# Reading mutations in a nanobody against the molybdopterin synthase sulfur carrier subunit

## The starting design

The starting design is a nanobody of 123 residues, modelled against the molybdopterin synthase sulfur carrier subunit from Pseudomonadota.

Target sequence: MVTLLYFASLRESLACSREQVALPSGSPTVAALLEQLRSRDARWSEAFAPGKNFRIAVNQQMANATTALKTGDEIAFFPPVTGG

Starting nanobody sequence: QVQLVESGGGLAKPGGSLRLSCVATGTDFPIDFMGWYRQAPGKDRELVAEISIDRSTTYADSVKGRFTISRDDAKNAVYLQMSDLKSEDTAVYYCNIPIFIADGHFLGYRRYWGQGTRVTVSS

This is the structural model for those sequences.
């Protein structure tokens, strides 16, 4: 199980702020998790579409599609916003 | 800079009640999540409760039905009403805010912690 946090406009568009999800067996990555989230429905597919420039952190460290995930990880998703 | 100040800890008897408070300062932006963690002697820090800005809540199974989290956005405060206290609730309780900061090219996410407030439940 991993914990997912959705910040700001992502939380609003998904109508979800926090959840726990099971990881698929094997050695899952952020990419595998994103595929799982996209498969839920159109809302999730649009929010995490490949053309979207959202940001991801794993255990408080910035991450990318190849970052490995394990049980107990915390993954935070941020919309494509910057302060400057 | 973000600062968190907890209060309301202390000594309680089993079945008693305490109310923890935490005030956040140094933020110019909405706080998506506010929460309470605890660390008992010899154990890992664990989530107790968390409340999002949209008021959805998460509770550890061990505290469901006994603890209530709430927030006051005008004061940037989060509260934990603890009822029916048990000896297993003895711990240092930490206020926590996971904040994303978009400052130049950084930082998706950082958790800020208070100094902790001790709760002791003694038979």
């Amino acid at each position: 199980m991993v914990t997912l946090l959705y910040f700001a406009s992502l939380r609003e568009s998904l109508a979800c702020s926090r959840e726990q999800v099971a990881l698929p067996s094997g050695s899952p990555t952020v990419a595998a998790l994103l595929e799982q989230l996209r498969s839920r429905d159109a809302r999730w597919s649009e929010a995490f579409a490949p053309g979207k420039n959202f940001r991801i952190a794993v255990n408080q460290q910035m991450a990318n599609a190849t970052t490995a995930l394990k049980t107990g990880d915390e993954i935070a998703f941020f919309p494509p916003v910057t302060g400057g | 800079q973000v600062q968190l100040v907890e209060s309301g800890g202390g000594l309680a008897k089993p079945g008693g009640s305490l109310r923890l408070s935490c005030v956040a300062t140094g933020t110019d932006f909405p706080i998506d999540f506010m929460g309470w963690y605890r660390q008992a002697p010899g154990k890992d820090r664990e989530l107790v409760a968390e409340i999002s800005i949209d008021r959805s809540t998460t509770y550890a199974d061990s505290v469901k039905g006994r603890f209530t989290i709430s927030r006051d956005d005008a004061k940037n405060a989060v509260y934990l009403q603890m009822s029916d206290l048990k000896s297993e609730d003895t711990a240092v309780y930490y206020c926590n805010i996971p904040i994303f900061i978009a400052d130049g090219h950084f930082l998706g996410y950082r958790r800020y912690w208070g100094q902790g407030t001790r709760v002791t439940v003694s038979s």

Residues are numbered sequentially along each chain, with no antibody numbering scheme. All structures and binding changes described here come from computation, and none has been checked by experiment.

The nanobody sits mainly against the target's strands and nearby loops. Its Asp32 and Phe33 in CDR1, and Pro98, Phe100 and Tyr109 in CDR3, gather around target Phe7. Phe100 and Tyr109 also lie against target Phe78. Salt bridges join nanobody Asp32 to target Arg11, nanobody Glu50 to target Arg18, and nanobody Arg111 to target Glu74. In CDR2, Ser56 hydrogen-bonds to target Ser17, and Thr58 rests against target Arg18.

Each variant carries mutations in the nanobody and is compared with the incumbent, the best design up to that point.

## Tyr109Pro

Tyr109Pro gives weaker predicted binding. In the incumbent, this CDR3 tyrosine lies across target Phe7, Ala57, Gln60, Ala76 and Phe78, and it both contacts and hydrogen-bonds to target Glu74. Proline offers neither a broad aromatic face nor a hydroxyl, and it restricts the backbone. Losing the tyrosine's combination of packing and polar bonding is a plausible cause, although the variant's pose is too uncertain to show what proline touches. The starting design remains the incumbent.

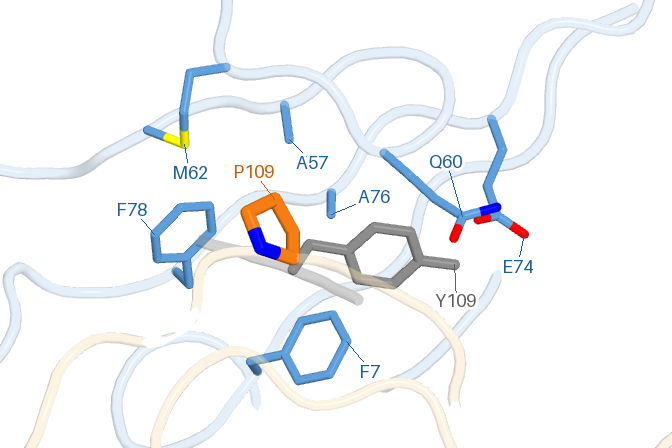
Tyr109Pro is shown with the old side chain in gray, the new one in orange and target residues, including Phe7, Gln60, Glu74 and Phe78, in blue. Each close-up shows one of several predicted models, with close polar atoms joined by dashes; the text counts only contacts that most of the models share.

## Pro98Ser + Arg111Ser

The calculation strongly disfavors Pro98Ser + Arg111Ser, and the pair is dropped. Both sites are in CDR3. Pro98 rests on target Phe7, while Arg111 pairs with target Glu74, leans on target Gln60 and hydrogen-bonds to it through backbone. Arg111 also sits near the like charge of target Arg18, but any relief from removing that repulsion does not rescue the variant. Small, polar serines would give up both nonpolar contact and a salt bridge. With no reliable placement for the variant, either loss could be responsible.

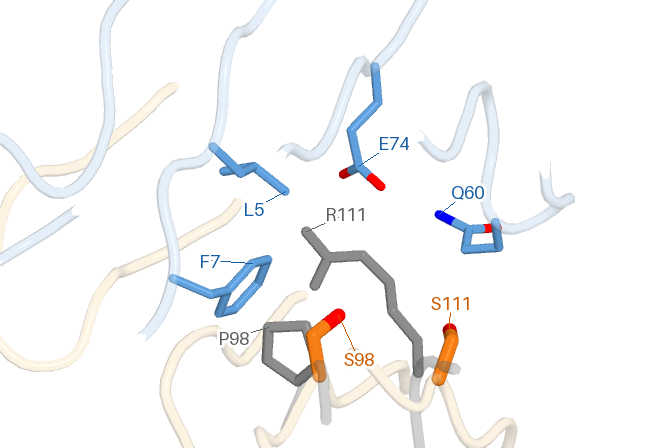
Pro98Ser + Arg111Ser is shown with target Leu5, Phe7, Gln60 and Glu74.

## Phe100Gln + Arg111Asp

With Phe100Gln + Arg111Asp, predicted binding is much weaker, so neither mutation is kept. The ring of Phe100 in CDR3 packs against target Phe7 and Phe78, a greasy setting poorly suited to glutamine's amide. Aspartate at 111 reverses the charge that complements target Glu74. The model cannot settle on a binding arrangement, and these two likely penalties cannot be separated.

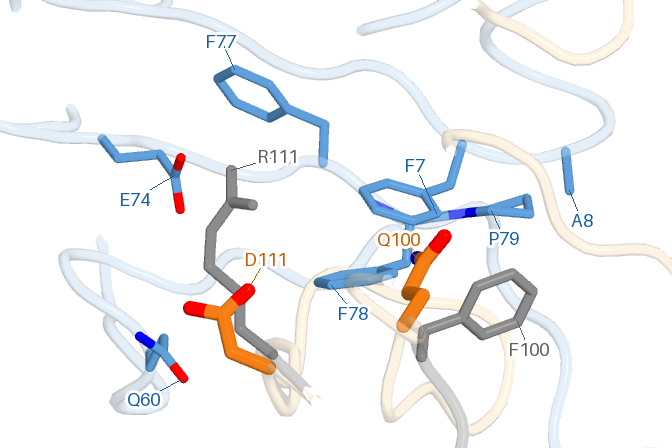
Phe100Gln + Arg111Asp is overlaid on the earlier design's pose, near target Phe7, Gln60, Glu74 and Phe78.

## Ile53His + Tyr109Leu

Ile53His + Tyr109Leu is heavily disfavored by the calculation and is set aside. Ile53 in CDR2 only grazes target Arg11, whereas Tyr109 is central to the interface. Leucine keeps hydrophobic character but has no flat ring, and its side chain cannot hydrogen-bond to target Glu74. Hydrophobicity alone may therefore be insufficient at 109. The histidine could also contribute, and the new contacts cannot be trusted at either site.

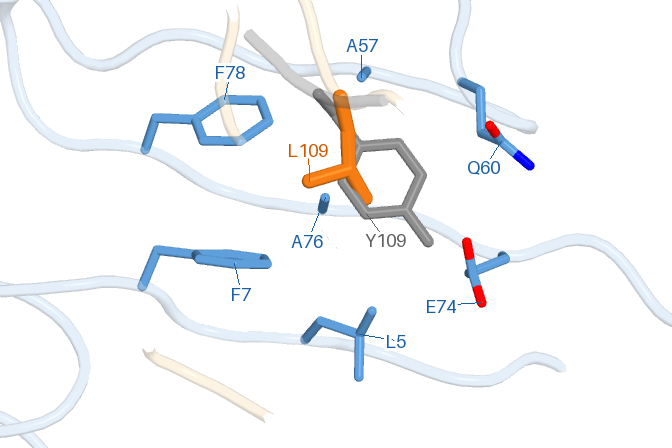
Tyr109Leu is shown among target residues including Leu5, Phe7, Gln60, Glu74 and Phe78.

## Ala102Ser

Ala102Ser leaves predicted binding essentially unchanged. Alanine at this CDR3 position brushes Val81 and Gly83 near the target's C terminus, and serine brushes only Val81. The added hydroxyl finds no steady partner, which is consistent with a peripheral site where a small change matters little. Alanine stays.

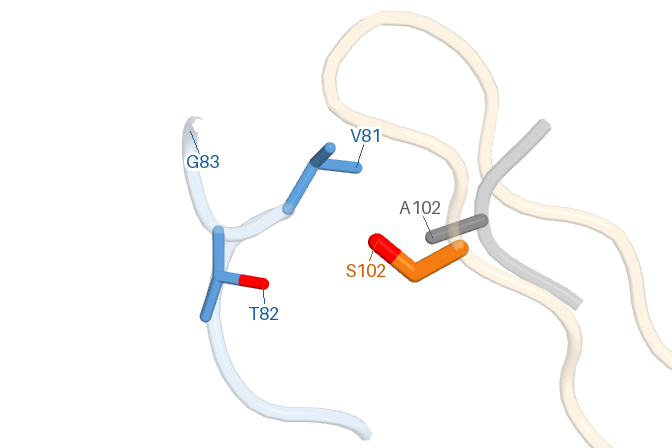
Ala102Ser is shown beside target Val81, Thr82 and Gly83.

## Asp32Trp

Predicted binding becomes far weaker with Asp32Trp. The CDR1 aspartate packs against target Phe7, accepts a hydrogen bond from the backbone of target Ala8 and forms a salt bridge with Arg11 on a target helix. Tryptophan might seem a natural neighbor for Phe7, but it is uncharged and much bulkier, and the variant has no dependable pose. This single mutation suggests that a compact acid suits the site better than extra aromatic surface. Asp32 is retained.

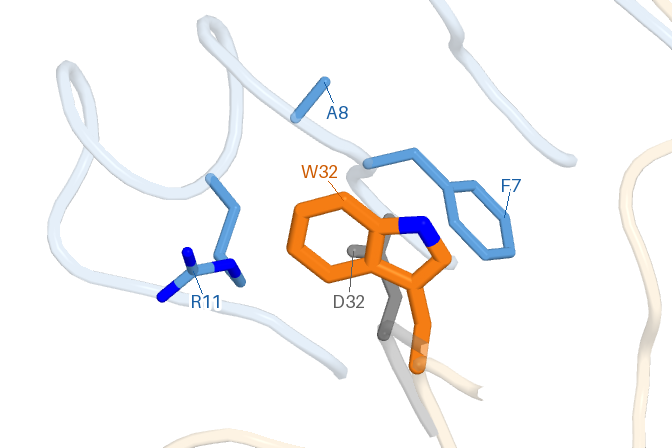
Asp32Trp is shown with target Phe7, Ala8 and Arg11.

## Phe33Gln

On its own, Phe33Gln is sharply disfavored by the calculation. This CDR1 ring covers target Leu5, Phe7 and Ser17. A flexible, polar glutamine would cover the nonpolar side chains less well, and burying its amide without partners would be costly. That explanation is inferred from the old contacts, because the variant cannot be placed with confidence. The incumbent keeps its phenylalanine.

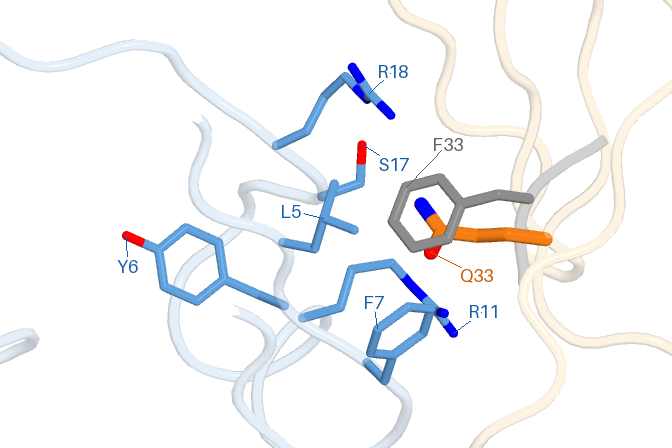
Phe33Gln is shown with target residues including Leu5, Phe7, Ser17 and Arg18.

## Leu107Tyr + Arg111Gln

For Leu107Tyr + Arg111Gln, the calculation predicts much weaker binding, and the incumbent stands. Leu107 in CDR3 makes only glancing contact with target Met62. Glutamine at 111 is long and polar but lacks the charge to form a salt bridge with target Glu74. The pose is again unresolved. Serine, aspartate and glutamine at 111 all accompany large predicted losses, which points toward the arginine's charge. Each comes with another mutation, however, so this result says little about tyrosine at 107.

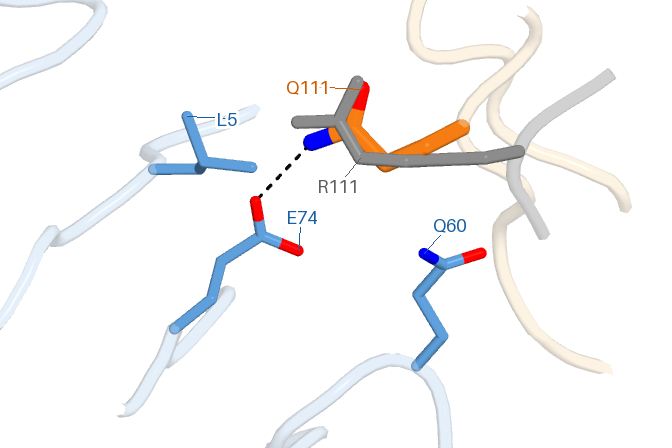
Arg111Gln is shown with target Leu5, Gln60 and Glu74.

## Leu107Val + Tyr109Asp

Leu107Val + Tyr109Asp weakens predicted binding and is not carried forward. Valine shortens a side chain that only just reaches target Met62. Aspartate removes the ring at 109 and would bring negative charge toward target Phe7, Phe78 and the acidic Glu74. The aspartate is the likelier cause, given the other replacements of Tyr109, but the pairing and an uncertain pose leave the question open.

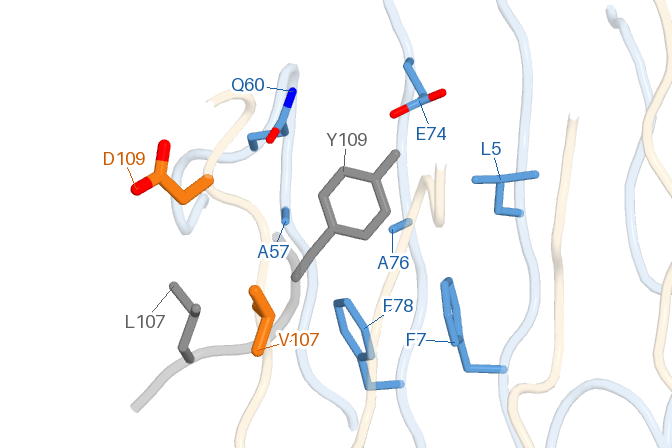
Leu107Val + Tyr109Asp is superimposed on the earlier design's pose, with target residues including Phe7, Gln60, Glu74 and Phe78.

## Pro98Val + Asp103Asn

Predicted binding is much stronger with Pro98Val + Asp103Asn, and this variant becomes the incumbent. Valine contacts target Phe7, as proline does. Position 103, also in CDR3, has no persistent target contact as either aspartate or asparagine.

The contacts change elsewhere. Nanobody Leu107 now packs against target Phe78, and Tyr109 gains a backbone hydrogen bond with target Gln60, while Arg111 loses its own. Nanobody Asp32 gives up its bond to the backbone of target Ala8, and Thr58 leaves target Arg18.

Valine may let CDR3 settle differently by lifting proline's backbone constraint while staying nonpolar, which serine at 98 does not. Removing the charge at 103 could also affect the loop. The contacts at the mutated sites do not explain so large a gain, and the credit belongs to the pair.

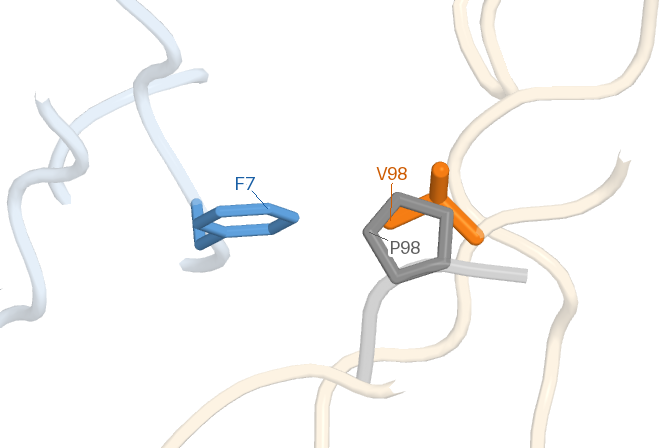
Pro98Val is shown next to target Phe7.

## His105Arg + Phe106Tyr

The calculation has no clear preference between His105Arg + Phe106Tyr and the incumbent. Neither CDR3 position holds a lasting contact with the target, before or after mutation. The added charge and hydroxyl apparently have nothing to engage, and neither is adopted.

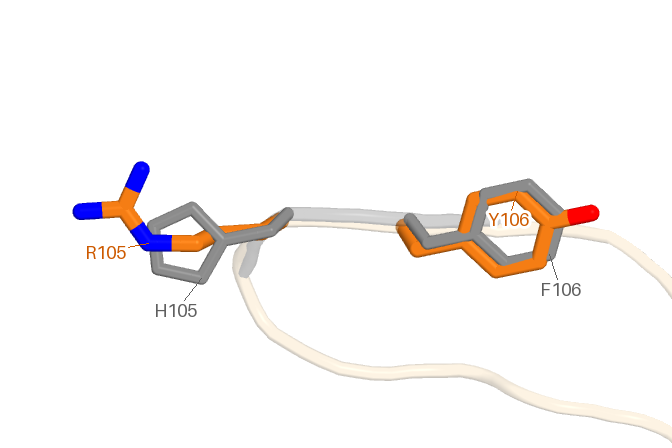
His105Arg + Phe106Tyr is shown with no target residue near enough to be drawn.

## Ala102Ser + Leu107Pro

Ala102Ser + Leu107Pro is disfavored by the calculation, leaving the incumbent in place. In the current pose, Leu107 packs against target Arg55 and Phe78, and proline loses both contacts. Position 102 goes from no stable contact to a light touch on target Val81. Since Ala102Ser alone is neutral in the starting design, proline is the probable cause, through its shorter reach or its effect on the loop backbone.

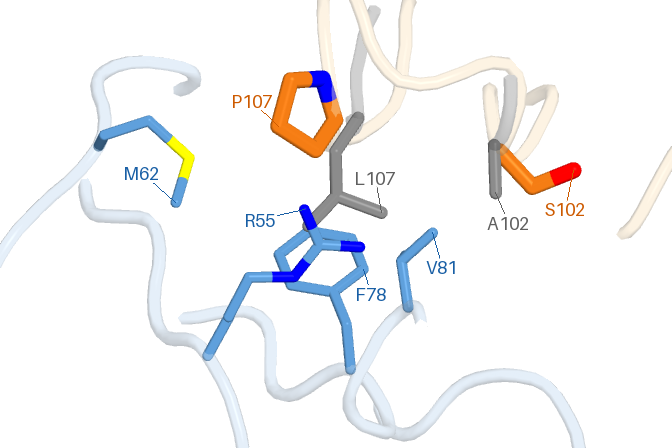
Ala102Ser + Leu107Pro is shown with target Arg55, Met62, Phe78 and Val81.

## Glu50Asn

With Glu50Asn, predicted binding stays about level. The CDR2 glutamate lies against target Arg18 and forms a salt bridge with it, while the shorter, neutral asparagine hardly reaches it. The contacts alone do not explain why this costs so little. One possibility is that the charge pair gains little over interacting with water. Glu50 remains, but the result shows that a modelled salt bridge need not be essential.

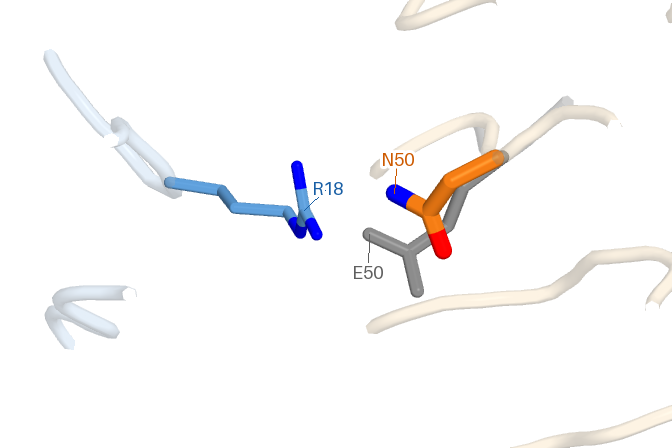
Glu50Asn is shown beside target Arg18.

## Ser56Leu + Gly108His

Weaker binding is predicted for Ser56Leu + Gly108His, so the pair is discarded. Leucine in CDR2 trades serine's hydrogen bond to target Ser17 for packing against target Arg11, Cys16 and Ser17. In CDR3, glycine skims target Phe78, whereas histidine makes no consistent contact.

Nearby residues shift too. Nanobody Tyr37 gains a hydrogen bond to target Arg18, and Leu47 packs against that arginine, while Phe33 loses contact with it. Nanobody Ser52 loses its hydrogen bond to target Ser17 and replaces Ile53 against target Arg11. The new packing may not repay the lost bonds to Ser17, or the loop may need glycine's flexibility at 108.

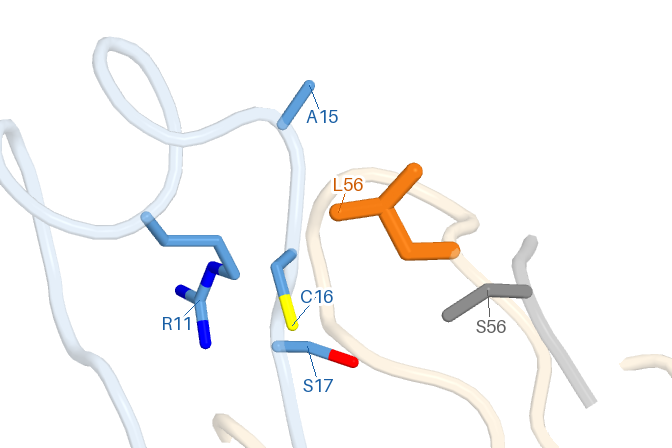
Ser56Leu is shown with target Arg11, Ala15, Cys16 and Ser17.

## Leu107Phe

The calculation favors Leu107Phe, which becomes the incumbent. Phenylalanine keeps leucine's contacts with target Arg55 and Phe78 and extends to Met62 and Val81 in the target's loops. The larger ring appears to cover a mostly nonpolar patch that leucine only partly reaches, consistent with the loss predicted when proline withdraws from it. The earlier tyrosine at 107 is also aromatic, but it comes with Arg111Gln and in a different background, so it is not a fair comparison.

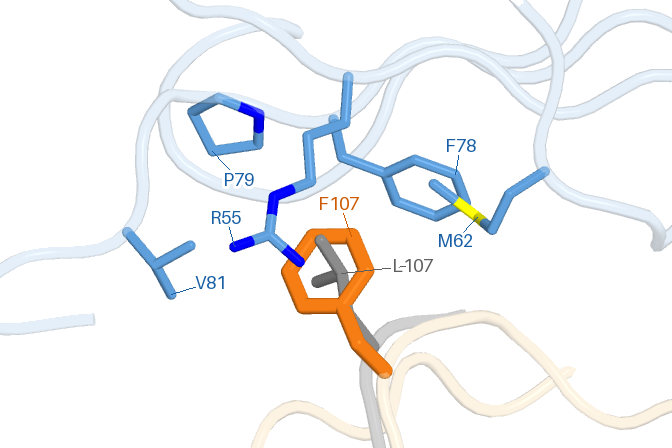
Leu107Phe is shown with target Arg55, Met62, Phe78, Pro79 and Val81.

## Ala102Ser + His105Arg

Ala102Ser + His105Arg makes no appreciable difference to predicted binding. Both positions lack sustained target contact with either the old or the new side chain. This agrees with the earlier neutral results in this stretch of CDR3, and the incumbent is unchanged.

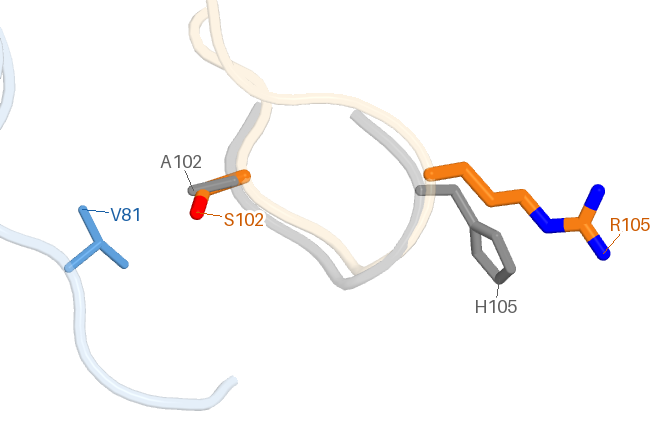
Ala102Ser + His105Arg is shown with target Val81.

## The resulting design

The best design overall carries Pro98Val + Asp103Asn + Leu107Phe. Its predicted binding is much stronger than that of the starting design, and its interface is modelled with moderate confidence.

Final nanobody sequence: QVQLVESGGGLAKPGGSLRLSCVATGTDFPIDFMGWYRQAPGKDRELVAEISIDRSTTYADSVKGRFTISRDDAKNAVYLQMSDLKSEDTAVYYCNIVIFIANGHFFGYRRYWGQGTRVTVSS

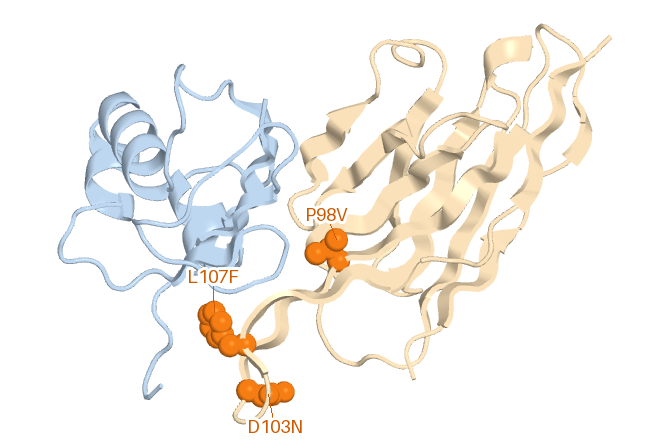
The whole final complex is shown with the target in pale blue, the nanobody in pale orange and the side chains that differ from the start as orange spheres.

## What this target wants from a binder

The predictions favor broad nonpolar coverage of target Phe7 and Phe78. Nanobody Phe33, Phe100 and Tyr109 supply rings there, with Tyr109 also hydrogen-bonding to target Glu74 and Gln60. Phe107 extends the coverage to target Met62 and Val81. Single mutations support the aromatic residues at 33, 107 and 109, while the evidence for Phe100 comes from a pair. Valine at 98, against target Phe7, is favored in combination with asparagine at 103.

Around this core, the predictions favor a compact acid at nanobody position 32 for target Arg11. Less directly, they favor arginine at 111 for target Glu74 and a small hydrogen-bonding residue at 56 for target Ser17. Nanobody positions 50, 102, 105 and 106 tolerate the substitutions tried, with no predicted gain.

The changes to avoid, by these calculations, are exchanging the central rings for smaller or polar side chains, putting tryptophan at 32 or proline at 107 or 109, and removing the positive charge at 111.